The target is a carboxymuconolactone decarboxylase family protein from Rhodospirillales.

Target sequence: MHGKLPETPELAAIRARETTIGVPLDYQRDMAEASPGSALRLQEIGRLVRENQSVPEPVAMMAALGATTAEDCGDCVQIYVNLALKAGVDKAMVKAALEHRYSDLPTDLKLGFCFGRTVSENDPMLLEKGQALEARFGRKALVDLALVVALARFYPTVKRALGHSRTCAEAKVKI

Starting nanobody, numbered sequentially along the chain: EVQLVESGGGLVQAGGSLRLSCVASGIIDSDDNMAWYRQPPGNERDWVATIFDDSIYYADSVKGRFTVSRDNAKNTLYLQMNSLEPEDTATYYCWDGDPTIWGQGTLVTVSS

In silico complex, binder last:
């Protein structure tokens, strides 16, 4: 029912985001109904982190994908599968990452994915993965990717707090 | 500080070509990290392509049709757009990694 009715700014932002990611954002529509200002702020936080050129887009999307694989949220993983594909990562490479076949990944994509996963899991290897990433892309890229990883986990946290964790956990990931 | 001015947009028929230019004004370091973005009407600003050091990355939707190049002598970044489709209709921006500095962009309209 979004056709000819004037959209509010928060609903327009949610619709635009759904178009980009290919996954419904029902929890954000619930947010917008209860607290339109919070829905707008959530969208703006996402935009500010995503609009950062220090990190090539496919590397950033693989880092976000790695970060979300630790979350019990199939919809959240699906978002970053969709975004990685949109950023030009081949389906075979996305599948390899999700199946833990890291030797099949190009070096730059592997650096992103493993950084995101190890940070999200607080894995003992996270310092080594961060150092490897920094050696390839620089200190600014490491800092910016830390925000990308945090953002990737931010959405599942909000969903859980708002009671949307069950639908997220039941979702199946499609490649 | 640095201003980025996009130009070269216009109305073109599907299948046609355009070349966009991004001219940097001011003093630019030799840093090669620049990108093209586009914003379709009513949608979010989308990433198109990035040049990072000696590597060039393209969004899946433009691979094989768009080419980024640079003329360092003129401080100019180019986006050669071939085989244009109506879905390429957007305002195109170049960007040097500063989230507070976006130019006015250049409008590309692709008619069917």
């Amino acid at each position: 029912m979004h056709g000819k009715l004037p959209e509010t700014p928060e609903l327009a932002a949610i619709r635009a985001r759904e178009t980009t990611i290919g996954v419904p954002l029902d929890y954000q529509r619930d947010m917008a109904e209860a607290s339109p200002g919070s829905a707008l702020r959530l969208q703006e936080i996402g935009r500010l982190v995503r609009e950062n050129q220090s990190v090539p887009e496919p590397v950033a999307m693989m880092a976000a994908l790695g970060a979300t694989t630790a979350e019990d949220c199939g919809d959240c993983v699906q978002i970053y599968v969709n975004l990685a594909l949109k950023a030009g990562v081949d389906k075979a490479m996305v599948k390899a990452a999700l199946e833990h076949r890291y030797s099949d990944l190009p070096t730059d994509l592997k650096l992103g994915f493993c950084f995101g996963r190890t940070v999200s899991e607080n894995d003992p290897m996270l310092l080594e993965k961060g150092q490897a990433l920094e050696a390839r892309f620089g200190r600014k890229a490491l800092v910016d990717l830390a925000l990308v990883v945090a953002l990737a986990r931010f959405y599942p946290t909000v969903k859980r707090a708002l009671g949307h964790s069950r639908t997220c956990a039941e979702a199946k990931v499609k490649i | 500080e640095v201003q980025l001015v996009e130009s070269g947009g216009g109305l073109v028929q599907a299948g046609g070509s355009l070349r966009l230019s991004c001219v940097a004004s001011g003093i630019i370091d030799s840093d090669d990290n620049m990108a093209w973005y586009r914003q379709p009407p009513g949608n979010e600003r989308d990433w198109v392509a990035t040049i990072f050091d000696d590597s060039i990355y393209y969004a899946d939707s433009v691979k094989g049709r768009f080419t980024v190049s640079r003329d360092n002598a003129k401080n100019t970044l180019y986006l050669q757009m071939n085989s244009l489709e109506p879905e390429d209709t957007a305002t195109y921006y170049c960007w040097d990694g500063d989230p507070t500095i976006w130019g006015q962009g250049t409008l590309v309209t692709v008619s069917s």

Every structure and binding outcome here was computed, and nothing was measured.

The first candidate was Phe52His, in the binder's CDR2, where the phenylalanine lay against target Pro56 and Phe137. Predicted affinity decreased, so Phe52 stayed. The histidine kept the Phe137 contact but lost Pro56, while both it and binder Ser55 formed hydrogen bonds to target Arg136. Those polar contacts probably did not make up for taking a hydrophobic ring off a nonpolar patch.

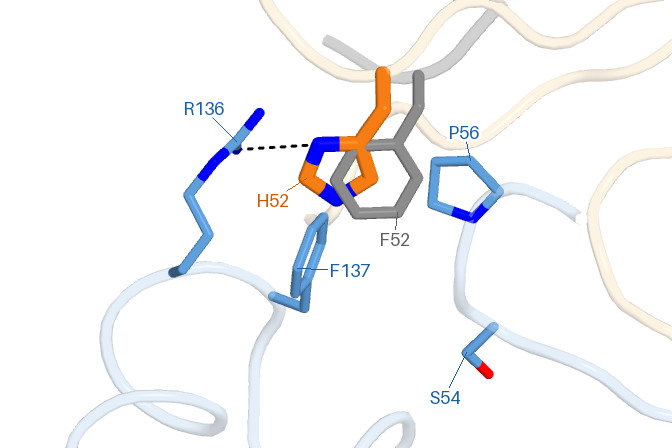
Phe52His with target Ser54, Pro56, Arg136 and Phe137, showing the old side chain in gray, the new one in orange and target residues in blue. Throughout, dashed lines are the polar contacts of just the one model drawn; the text follows the consensus of the predictions, so the two can differ.

Next came Ser55Gly, at a CDR2 serine that only grazed target Arg136. This candidate was far less likely to bind, by the model, and was dropped. It could not be placed on the target with confidence. So light a contact hardly explains the loss, but glycine's extra backbone freedom may have loosened the CDR2 turn.

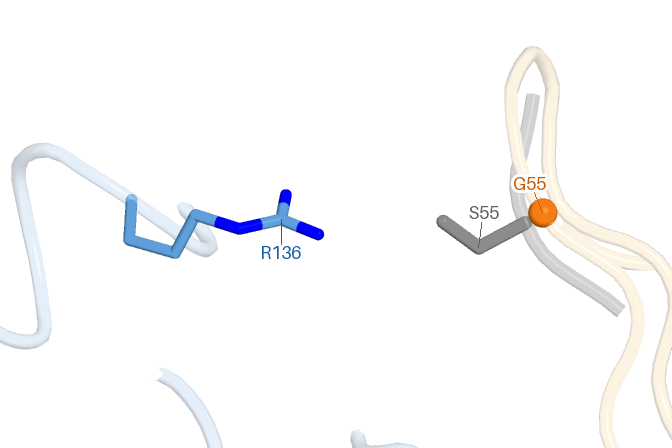
Ser55Gly shown beside target Arg136.

Tyr58Trp enlarged a CDR2 ring that brushed target Ala87 and Gly88. Predicted affinity was essentially unchanged, and the starting design remained the best so far. The tryptophan touched the same pair just as lightly, suggesting that a bigger ring had little to grip there. Elsewhere, binder Asn33 gained a hydrogen bond to the backbone of target Ser54, and the backbone of binder Gly97 gained one to target Lys140, without evident benefit.

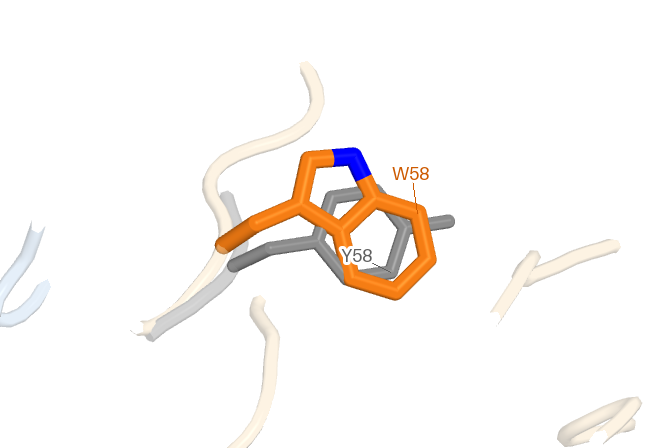
Tyr58Trp, with no target residue near enough to be drawn.

Ser55Ala removed the hydroxyl from the binder serine at the edge of target Arg136. The candidate was predicted to bind about as well as the start and was not kept. Alanine still skimmed Arg136, the same Asn33 and Gly97 hydrogen bonds appeared, and binder Asp46 formed a salt bridge with target Lys86. Set beside the glycine result, this suggested that a small side chain mattered at position 55, while the hydroxyl was dispensable.

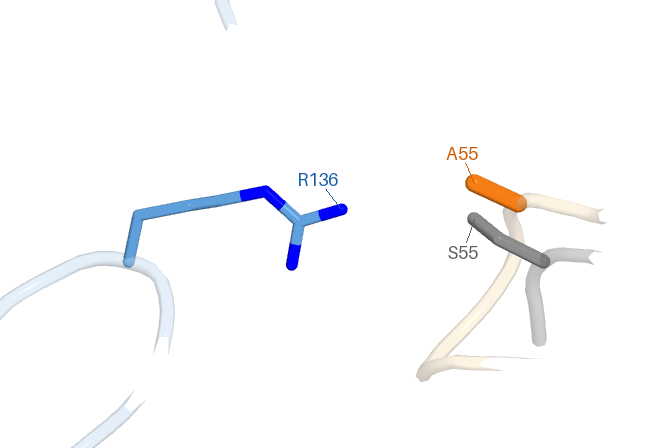
Ser55Ala next to target Arg136.

With Tyr57Arg, the replacement fell on a CDR2 tyrosine that rested against target Pro56 and Pro58 and hydrogen-bonded to target Asp108. Predicted affinity was much lower, and the tyrosine was retained. No reliable binding arrangement emerged. Arginine could in principle pair with an aspartate, but it was probably a poor substitute for an aromatic face against the proline rings.

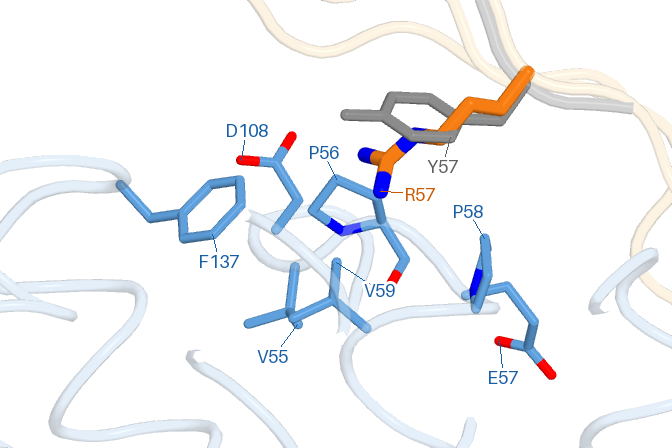
Tyr57Arg among target residues including Pro56, Pro58, Asp108 and Phe137.

Tyr57Val put a small, branched hydrophobic residue in place of that same tyrosine on the target's prolines. It was predicted to bind far worse and was discarded. The model settled on no trustworthy complex. Valine has neither the ring's reach nor a hydroxyl for target Asp108, so hydrophobicity alone seemed insufficient.

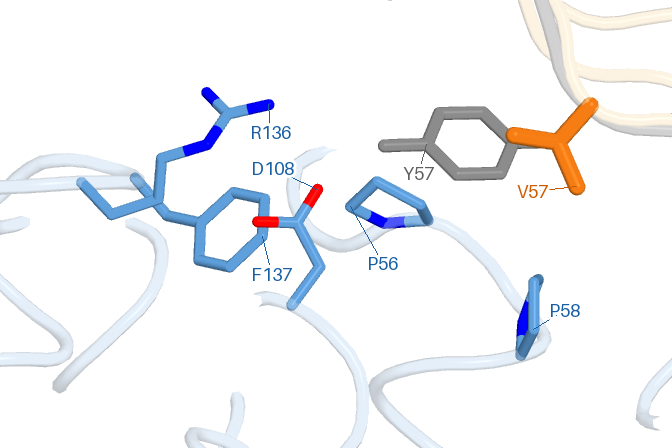
Tyr57Val with target Pro56, Pro58, Asp108, Arg136 and Phe137.

In CDR3, Pro99Gly replaced a proline that made only glancing contact with target Glu51. Predicted affinity increased, making this the best design so far. Gly99 lightly touched target Asn52, and binder Trp95 stopped packing against target Gln53. Hydrogen bonds formed from binder Asn33 to the target's Ser54 backbone and from the binder's Gly97 backbone to target Lys140. Removing the rigid proline may have let the loop settle more comfortably. Both bonds had also appeared in neutral candidates, however, so they cannot explain the gain by themselves.

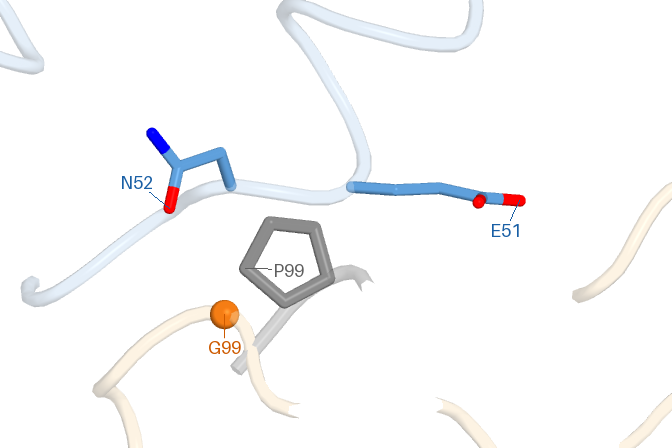
Pro99Gly near target Glu51 and Asn52.

On the Gly99 background, Asp53Arg reversed the charge of a CDR2 residue that formed a salt bridge with target Arg136. Predicted affinity decreased sharply, and Asp53 stayed. The nanobody docked differently, with Arg53 against target Thr118, Asp123 and Met125, making a hydrogen bond to Thr118 and a salt bridge with Asp123. Repulsion from Arg136 plausibly disfavored the original arrangement.

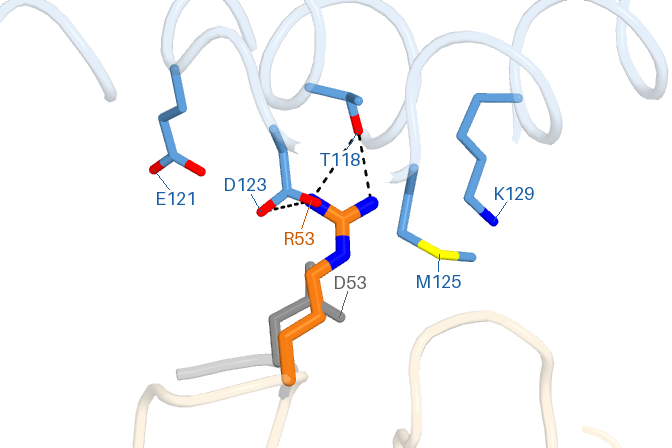
Asp53Arg with target Thr118, Glu121, Asp123, Met125 and Lys129.

Ser55Gly was then tried in the Gly99 design, where the serine sat at the fringe of target Asp108 and Arg136. Once more, predicted affinity was far lower and the replacement was rejected. The lack of a dependable complex on both backgrounds supported the idea that this turn tolerated glycine poorly.

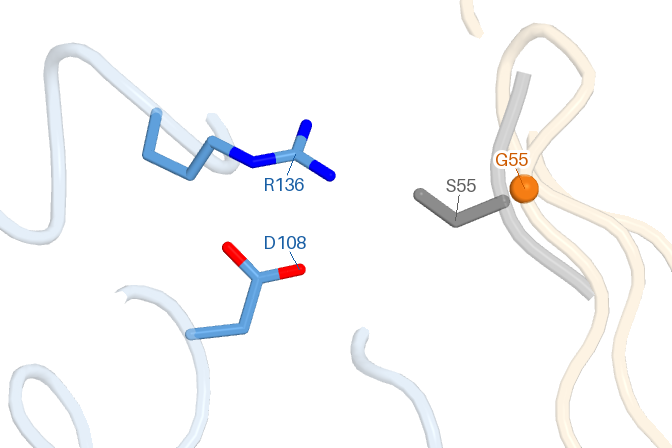
Ser55Gly alongside target Asp108 and Arg136.

Asn33Leu changed the CDR1 asparagine that hydrogen-bonded to the backbone of target Ser54. The model rated this candidate much less likely to bind, so it went no further. Its position on the target was uncertain. Leucine is similar in size, but its side chain cannot form hydrogen bonds, and it may have left polar backbone groups covered without a partner.

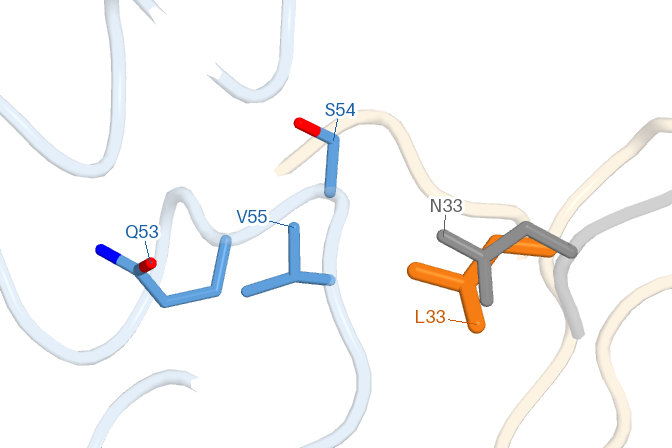
Asn33Leu beside target Gln53, Ser54 and Val55.

Ser55Lys brought a long, positive side chain to the binder position that skirted target Asp108 and Arg136. The result was a large decrease in predicted affinity, and serine was kept. There was no convincing docked structure to inspect. Crowding or repulsion from Arg136 may have outweighed any attraction to Asp108, consistent with a site suited to serine or alanine.

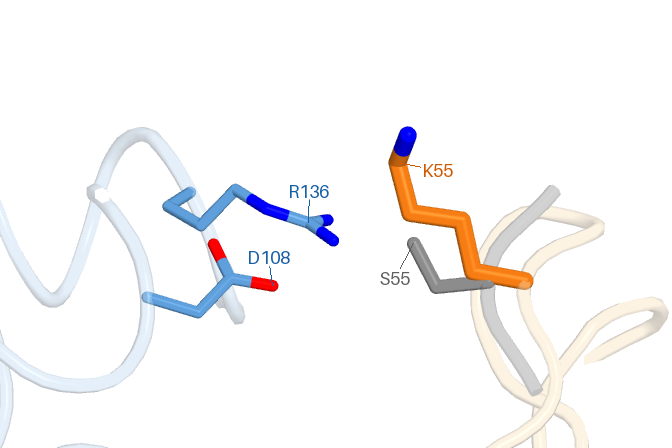
Ser55Lys with target Asp108 and Arg136.

At the end of CDR2, Ala59Tyr replaced an alanine in faint contact with target Lys86, Ala87 and Gly88. This candidate was predicted to bind worse and was set aside. The tyrosine did pack against Lys86, so the contacts offered no clear explanation. Its bulk may have been awkward beside binder Asp60, whose backbone bonded to that of the same lysine.

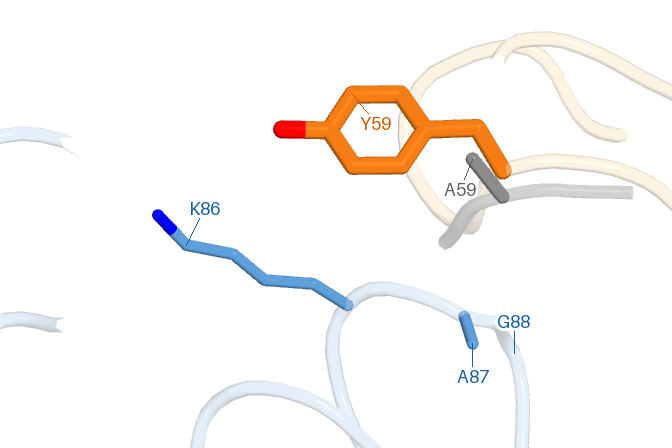
Ala59Tyr by target Lys86, Ala87 and Gly88.

Asp98Thr removed a negative charge from CDR3, at a residue that scarcely reached target Lys140. Predicted affinity was higher, and Pro99Gly + Asp98Thr became the best design so far. Threonine touched Lys140 just as lightly, leaving the gain unexplained by contacts. One possibility is that the aspartate paid a cost for shedding water without earning a proper salt bridge in return.

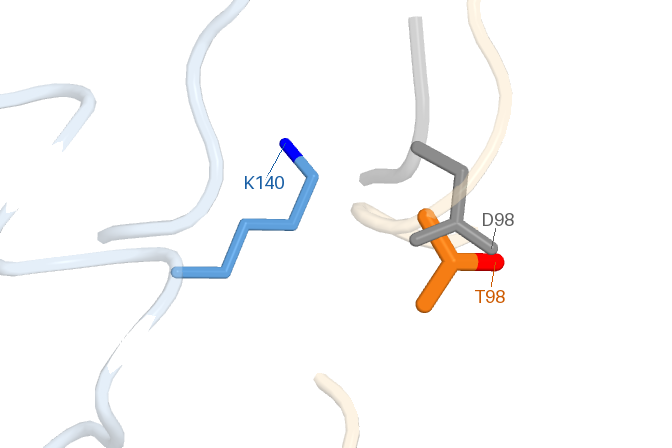
Asp98Thr near target Lys140.

The next candidate, Asn33Asp, swapped amide for carboxylate at the CDR1 residue bonded to the target's Ser54 backbone. It was predicted to bind much worse, so Asn33 remained. The model could not dock it reliably. Aspartate has nearly the same shape but cannot donate a side-chain hydrogen bond to a backbone carbonyl. Together with the leucine result, this pointed to a need for a donor here.

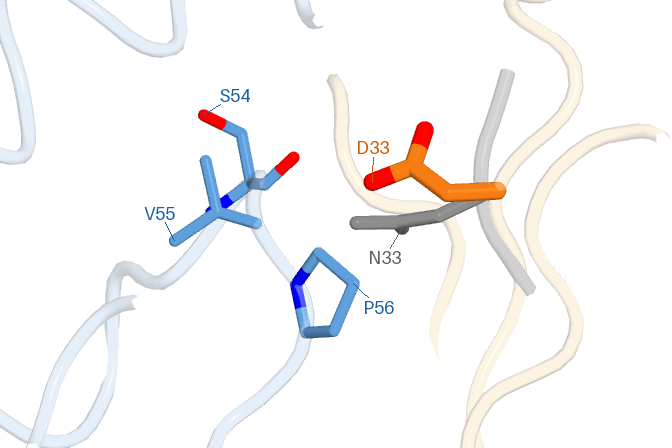
Asn33Asp with target Ser54, Val55 and Pro56.

Asp53Ser put a small, neutral residue in place of the binder's salt-bridge partner for target Arg136. Predicted affinity held about level, and the replacement was not carried forward. Ser53 had no persistent contact with the target. The salt bridge therefore seemed to contribute little overall, and the earlier arginine result more likely reflected added positive charge or bulk.

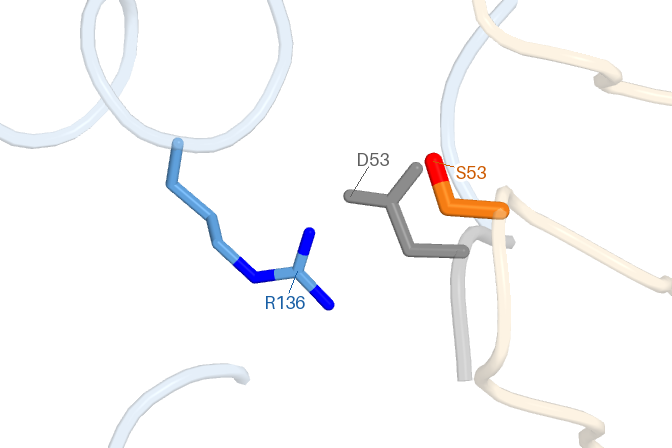
Asp53Ser beside target Arg136.

Ser30Asp added a negative charge at a CDR1 position with no lasting target contact. It made no appreciable difference to predicted affinity, and the best design so far kept its serine. The aspartate found no steady partner either, presumably because it lay outside the interface.

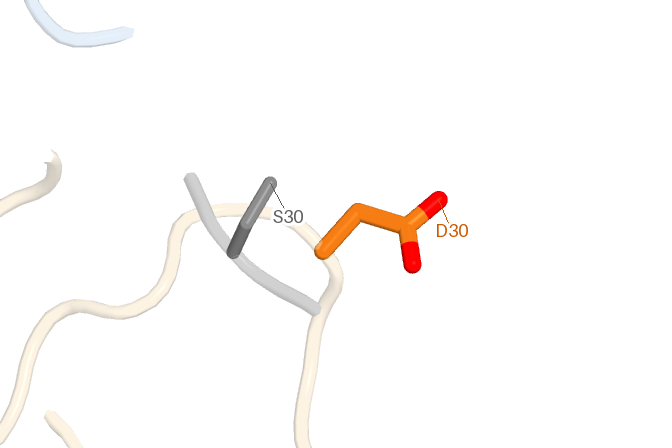
Ser30Asp, with no target residue within drawing distance.

Thr100Ser trimmed a methyl group from a CDR3 residue that did not consistently touch the target. This candidate was predicted to bind better and was kept. Ser100 hydrogen-bonded to target Asn52 and Lys140. Target Ser54 gained packing from binder Asn33 and a hydrogen bond from the binder's Gly97 backbone. Binder Arg45 also packed against target Glu51, while binder Phe52 lost its packing against target Pro56. Losing the branch probably let the hydroxyl reach its partners and the loop sit closer.

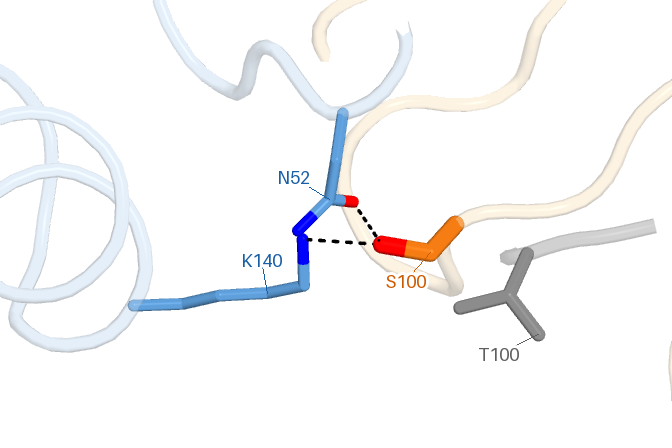
Thr100Ser with target Asn52 and Lys140.

The best design overall was Asp98Thr + Pro99Gly + Thr100Ser. Its predicted affinity was far higher than that of the start, and its interface was modelled with confidence.

Final sequence: EVQLVESGGGLVQAGGSLRLSCVASGIIDSDDNMAWYRQPPGNERDWVATIFDDSIYYADSVKGRFTVSRDNAKNTLYLQMNSLEPEDTATYYCWDGTGSIWGQGTLVTVSS

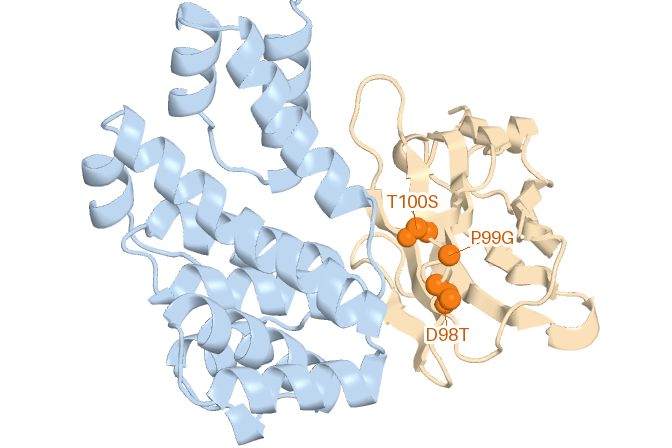
The whole final complex, with the target in pale blue, the binder in pale orange and side chains that differ from the start as orange spheres.

For this target, the predictions favor aromatic residues in CDR2: Tyr57 against target Pro56 and Pro58 with a hydrogen bond to Asp108, and Phe52 against target Arg136 and Phe137. They favor an amide at binder position 33, bonding to the target backbone at Ser54 and Val55. In CDR3, they prefer the small, uncharged Thr98, Gly99 and Ser100, with the serine reaching target Asn52 and Lys140.

Other binder residues also carry the modelled interface, though their importance was never tested. Glu44 pairs with target Arg17 and Arg50, Trp47 covers target Glu57, Pro58 and Ala87, and Trp95 lies on target Asn52 and Gln53. Binder Arg45 and Trp102 meet target Glu51, while binder Asp60 and Lys63 bond to the target backbone at Lys86 and Gly88, respectively.

On the binder, the predictions argue against leucine or aspartate at 33, histidine at 52, arginine or valine at 57, and tyrosine at 59. Near target Arg136, they favor keeping positive side chains out of binder positions 53 and 55, with aspartate or serine at 53 and serine or alanine, but not glycine, at 55.